# Nanobody variants against a bacterial S23 ribosomal protein

The target was a bacterial protein annotated as S23 ribosomal protein, or possibly one domain of it. Its binding site combined helical surfaces from both ends of the chain with loop residues near the N terminus.

Target sequence: MGIKRFEDIQAWQKARELVREIYKICNFGELSKDYGLKNQICRASVSCMSNIAEGFTRKSHKDFAHFLDIARGSATEVQSLLYVALDVNYINQHEFDKLYKKAEETISLIAGLTTYLRKDSS

Starting nanobody (VHH) sequence: EVQLVESGGGLVQPGGSLRLSCAASGFTFKDYNMSWVRQAPGKGLEWIGRIYFSGVTEYNPSLKSLVTISRDNSKNTLYLQMNSLRAEDTATYYCARNDYFVNSFDYWGQGTTVTVSS

All structures and binding effects described here were computed, not observed. Residues are numbered sequentially along each chain, without an antibody numbering scheme. Each step was built on, and compared with, the baseline, meaning the best design up to that point.

## CDR3 and the target's N-terminal segment

With F101I applied in step 1, predicted binding was greatly enhanced. Binder Phe101 had rested against target Met1, Ile3, Leu113 and Tyr116, with a main-chain hydrogen bond to target Gln10. Isoleucine kept all but the Leu113 contact, and neighbouring binder Tyr100 gained a backbone hydrogen bond to Gln10. The smaller, branched side chain may have let the loop settle better on this hydrophobic patch. The variant became the baseline.

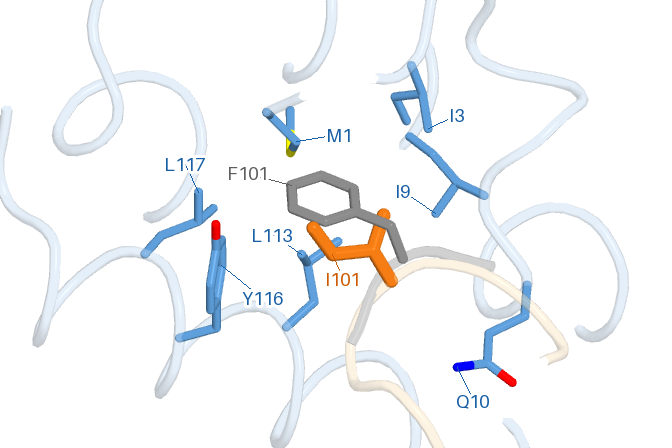
F101I, with the old side chain in gray, the new one in orange and target residues, including Met1, Ile3, Gln10 and Tyr116, in blue. Each close-up shows one of several predicted models, with close polar atoms joined by dashes; the text follows the consensus of the predictions, so the two can differ.

Binding under V102T, in step 2, was predicted to be severely impaired. Binder Val102 had formed a backbone hydrogen bond to target Gln10, whereas the variant could not be placed reliably on the target. Threonine nearly matches valine in shape, which suggested that its polar hydroxyl was the difficulty.

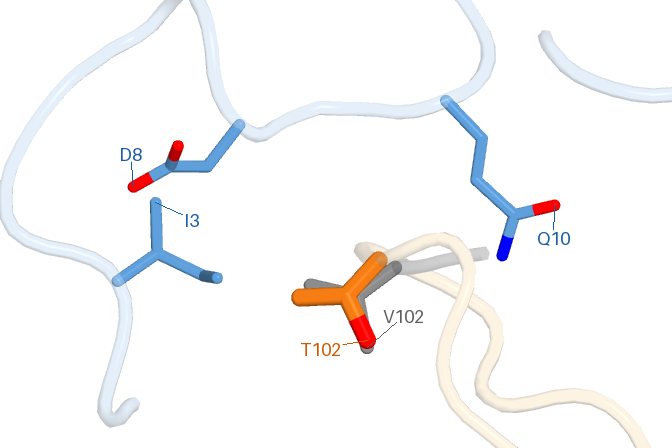
V102T beside target Ile3, Asp8 and Gln10.

Following V102S in step 3, the modelled complex was far less stable. Again no dependable binding arrangement emerged. Serine both adds a hydroxyl and removes valine's branching, consistent with a preference for a nonpolar side chain here.

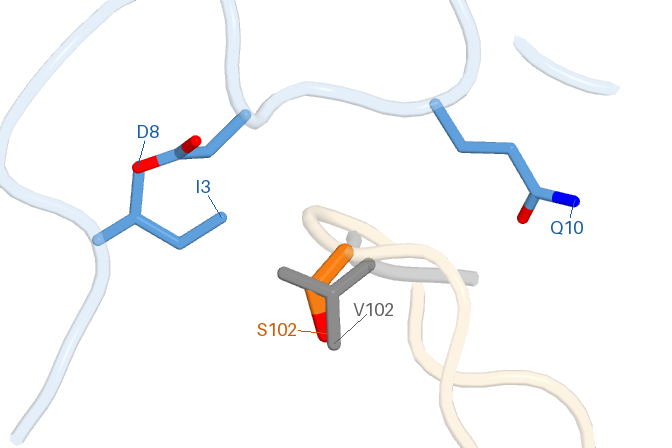
V102S with target Ile3, Asp8 and Gln10.

Per the model, V102A in step 4 probably lowered affinity, though less sharply than the polar replacements. Alanine retained the backbone hydrogen bond to target Gln10, so the cost may have come from lost nonpolar bulk. Valine stayed in the baseline.

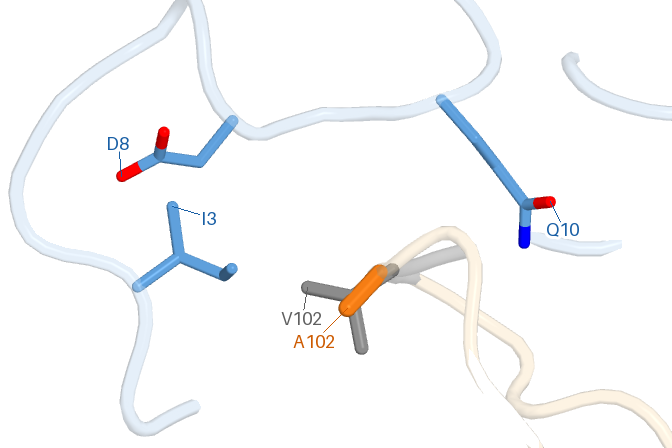
V102A near target Ile3, Asp8 and Gln10.

## The three CDRs along the helical face

With D31W applied in step 5, computed binding was greatly reduced. In the baseline, Asp31 of CDR1 only grazed target Lys119, while tryptophan lay against both Thr115 and Lys119. The added contact evidently did not compensate, perhaps because a negative charge near the lysine had been exchanged for a bulky ring.

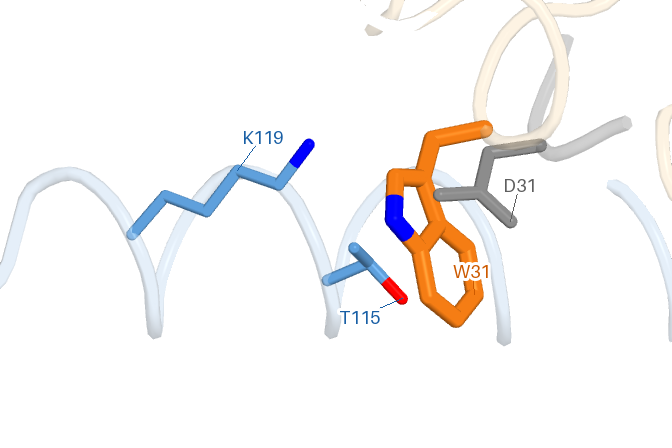
D31W alongside target Thr115 and Lys119.

Binding under Y52N, in step 6, was expected to be much weaker. Tyr52 of CDR2 had lain across target Glu105, Ser108 and Leu109, and the asparagine variant had no well-defined position on the target. A short amide probably could not cover the helix as the ring had.

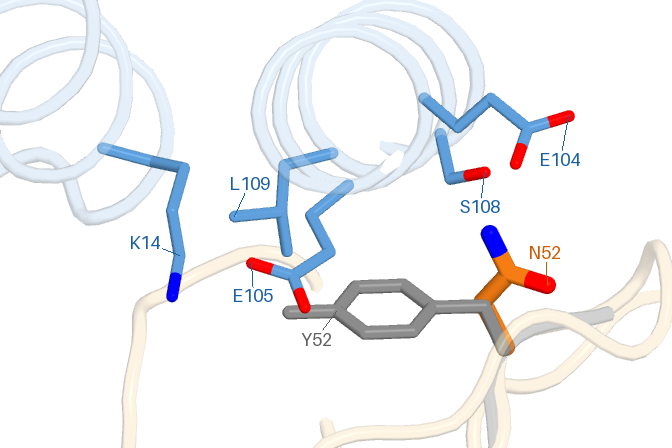
Y52N overlaid on the baseline's pose, with target Glu105, Ser108 and Leu109.

Following D99E in step 7, the predicted complex was about equally stable, and the baseline was kept. Either acid at this CDR3 position hydrogen-bonded to target Gln10 through the backbone, an interaction that need not depend on side-chain length.

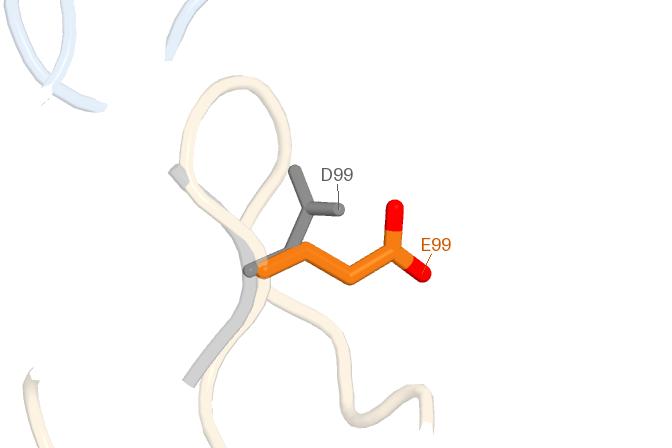
D99E, with no target residue close enough to be drawn.

Per the model, Y52F in step 8 probably lowered affinity by a large margin. Phenylalanine met the same target residues as tyrosine, Glu105, Ser108 and Leu109, so the contacts did not explain the loss. The comparison implicated the tyrosine hydroxyl without revealing its role.

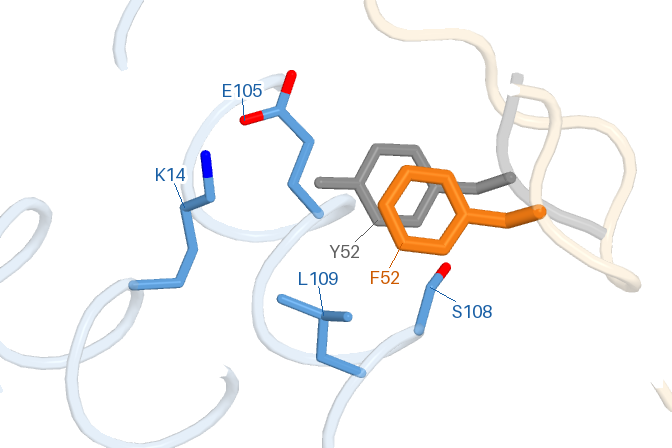
Y52F against target Lys14, Glu105, Ser108 and Leu109.

With E58G and N103S applied together in step 9, predicted binding was reduced. Glu58 of CDR2 had formed a salt bridge with target Lys14 while lying against the like-charged target Glu105. Glycine lost the bridge and scarcely reached Glu105, and binder Arg50 lost its hydrogen bond to target Gln10. CDR3 position 103 only brushed target Gln10 and Gln13, before and after. The missing bridge was a plausible cause, although the replacements were not separated.

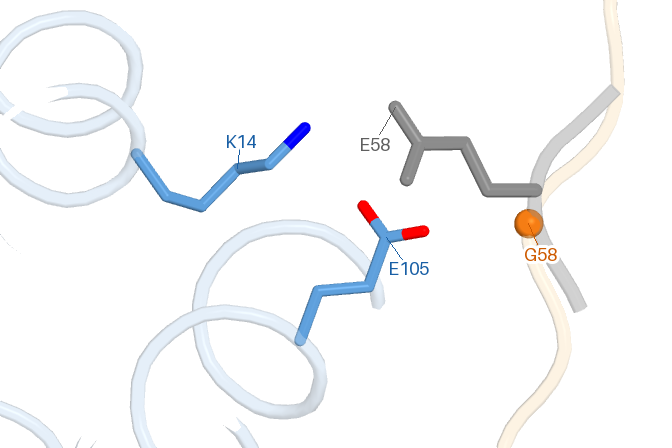
E58G next to target Lys14 and Glu105.

Binding under E58H, in step 10, was computed to be strongly impaired, and the variant's placement was uncertain. Histidine is mostly neutral and could not be expected to reproduce glutamate's charge pairing with target Lys14.

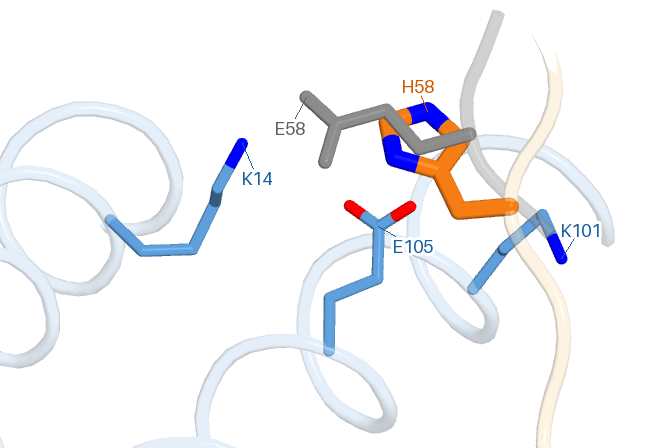
E58H with target Lys14, Lys101 and Glu105.

Following D99S and I101L in step 11, the modelled complex was far less stable. Both original CDR3 residues had made backbone hydrogen bonds to target Gln10, and Ile101 had also contacted target Met1, Ile3 and Tyr116. No reliable geometry was obtained for the variant. Either the lost charge or leucine's different branching might have disturbed the loop.

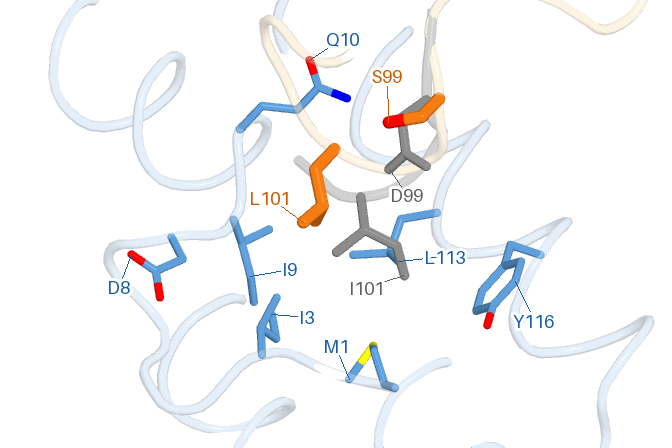
D99S and I101L overlaid on the baseline's pose, with target Met1, Ile3, Gln10 and Tyr116.

Per the model, F53H in step 12 probably boosted affinity. Phe53 of CDR2 had leaned on target Ser108 and Ala111, whereas histidine hydrogen-bonded to the Ser108 backbone. A smaller, polar ring apparently suited this stretch of helix, where short side chains leave the main chain accessible. The variant became the baseline despite losing the hydrogen bond from binder Arg50 to target Gln10.

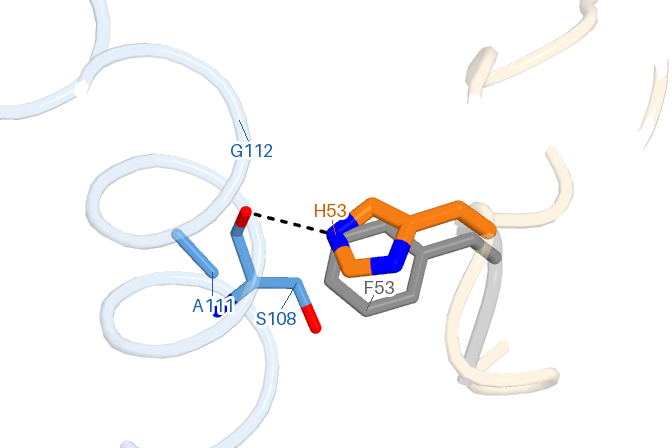
F53H facing target Ser108, Ala111 and Gly112.

With N33H and Y100I applied in step 13, predicted binding was enhanced. In CDR1, Asn33 had lightly touched target Leu109, and histidine extended this marginal contact to Ser108 and Gly112. In CDR3, Tyr100 had covered target Gly112, Thr115 and Tyr116 and hydrogen-bonded to Lys119. Isoleucine instead sat against target Leu113 and Tyr116, keeping the backbone bond to Gln10, and binder Arg50 regained its own bond to Gln10. A better hydrophobic fit may have contributed, but neither replacement could be credited alone. Both were carried forward.

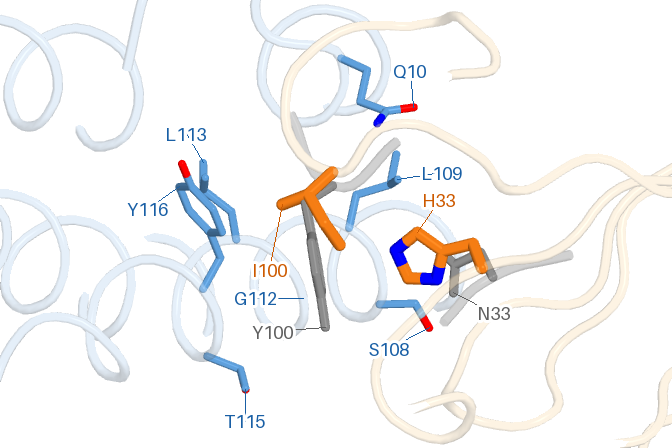
N33H and Y100I among target Gln10, Leu109, Gly112, Leu113 and Tyr116.

## CDR2 and the C-terminal helix

Binding under Y52W, in step 14, was predicted to be severely impaired. Tyrosine's fit against target Glu105, Ser108 and Leu109 gave way to a poorly determined complex. Together with the asparagine and phenylalanine variants, this suggested that both the size of the ring and its hydroxyl mattered.

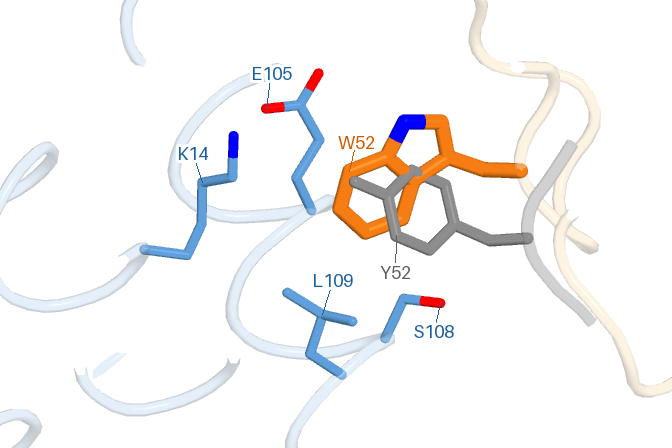
Y52W beside target Lys14, Glu105, Ser108 and Leu109.

Following S54G and V56A in step 15, the computed complex was less stable. Glycine gave up the hydrogen bond from binder Ser54 to target Ser108 and made no persistent contact. Binder Val56 had reached target Lys101 and Glu104, but alanine reached only Glu104. Binder His53 gained a hydrogen bond to the backbone of target Gly112, apparently too little to offset the combined trimming.

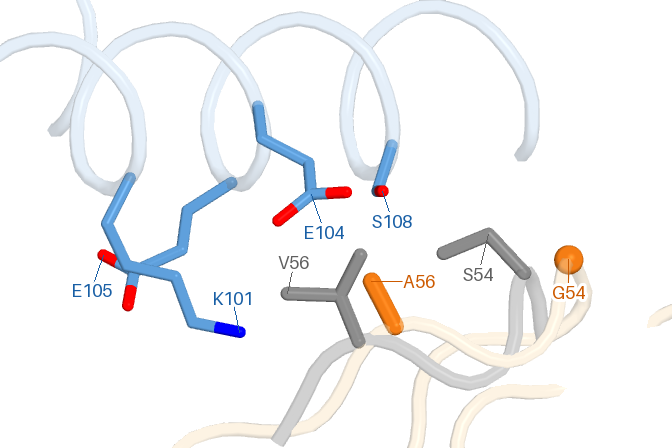
S54G and V56A along target Lys101, Glu104, Glu105 and Ser108.

Per the model, E58K in step 16 probably lowered affinity greatly. Lysine still lay against target Glu105, but the salt bridge to target Lys14 disappeared, as did the bond from binder Arg50 to target Gln10. Although a positive charge might seem suited to Glu105, all three replacements at this position pointed to pairing with Lys14 as more important.

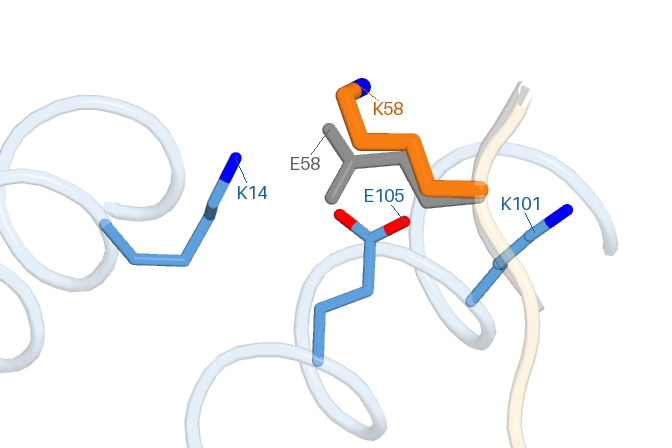
E58K near target Lys14, Lys101 and Glu105.

With V56I applied in step 17, predicted binding was roughly maintained. Isoleucine contacted target Lys101 and Glu104 just as valine had, and its extra carbon found no new partner. The baseline was unchanged.

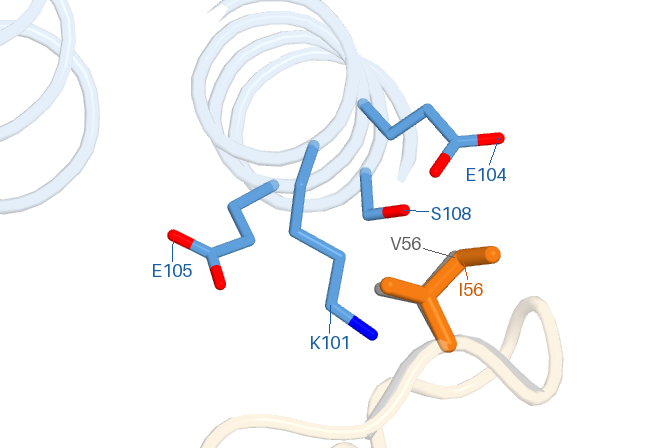
V56I with target Lys101, Glu104, Glu105 and Ser108.

## The CDR3 edge of the site

Binding under V102F and N103I, in step 18, was expected to be impaired. Phenylalanine kept valine's contact with target Asp8 and its backbone bond to Gln10, and also reached target Lys4. Binder position 103 remained at the fringe of target Gln10 and Gln13. However, binder Ile101 lost contact with target Met1 and Ile3, suggesting that the pair of replacements had shifted the loop on the hydrophobic patch. Neither was retained.

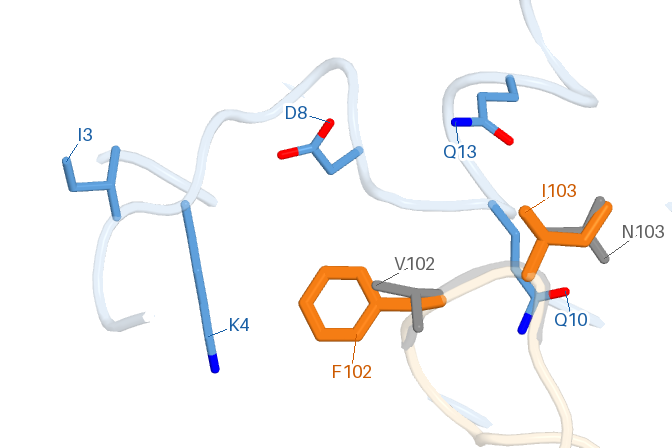
V102F and N103I with target Ile3, Lys4, Asp8, Gln10 and Gln13.

## The complete interface

The best design was the baseline established in step 13, carrying N33H, F53H, Y100I and F101I. Its predicted binding was far better than that of the starting nanobody, and its interface was modelled with confidence.

Final nanobody sequence: EVQLVESGGGLVQPGGSLRLSCAASGFTFKDYHMSWVRQAPGKGLEWIGRIYHSGVTEYNPSLKSLVTISRDNSKNTLYLQMNSLRAEDTATYYCARNDIIVNSFDYWGQGTTVTVSS

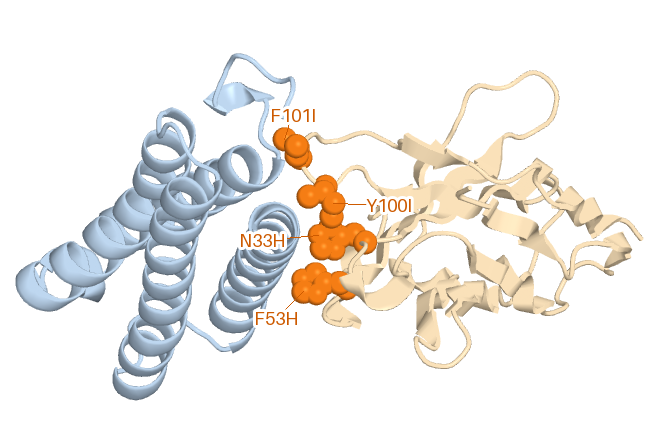
The whole final complex, with the target in pale blue, the binder in pale orange and side chains that differ from the start as orange spheres.

The predictions favored a CDR3 whose backbone, from positions 99 to 102, hydrogen-bonded to target Gln10 while compact, branched hydrophobic side chains met the surrounding surface. Binder Ile101 lay on target Met1, Ile3 and Tyr116, and binder Ile100, assessed only together with His33, lay on target Leu113 and Tyr116. Valine was preferred at binder position 102, and either acid served at 99.

In CDR2, they favored tyrosine at 52, a hydrogen-bonding histidine at 53 and glutamate at 58 opposite target Lys14, accompanied by serine at 54 and valine or isoleucine at 56. In CDR1, Asp31 formed a salt bridge with target Lys119 in the final model. The predictions disfavored polar or smaller side chains at binder position 102, tryptophan at 31, loss of the acid at 58, joint shortening of 54 and 56, and even conservative replacement of Tyr52.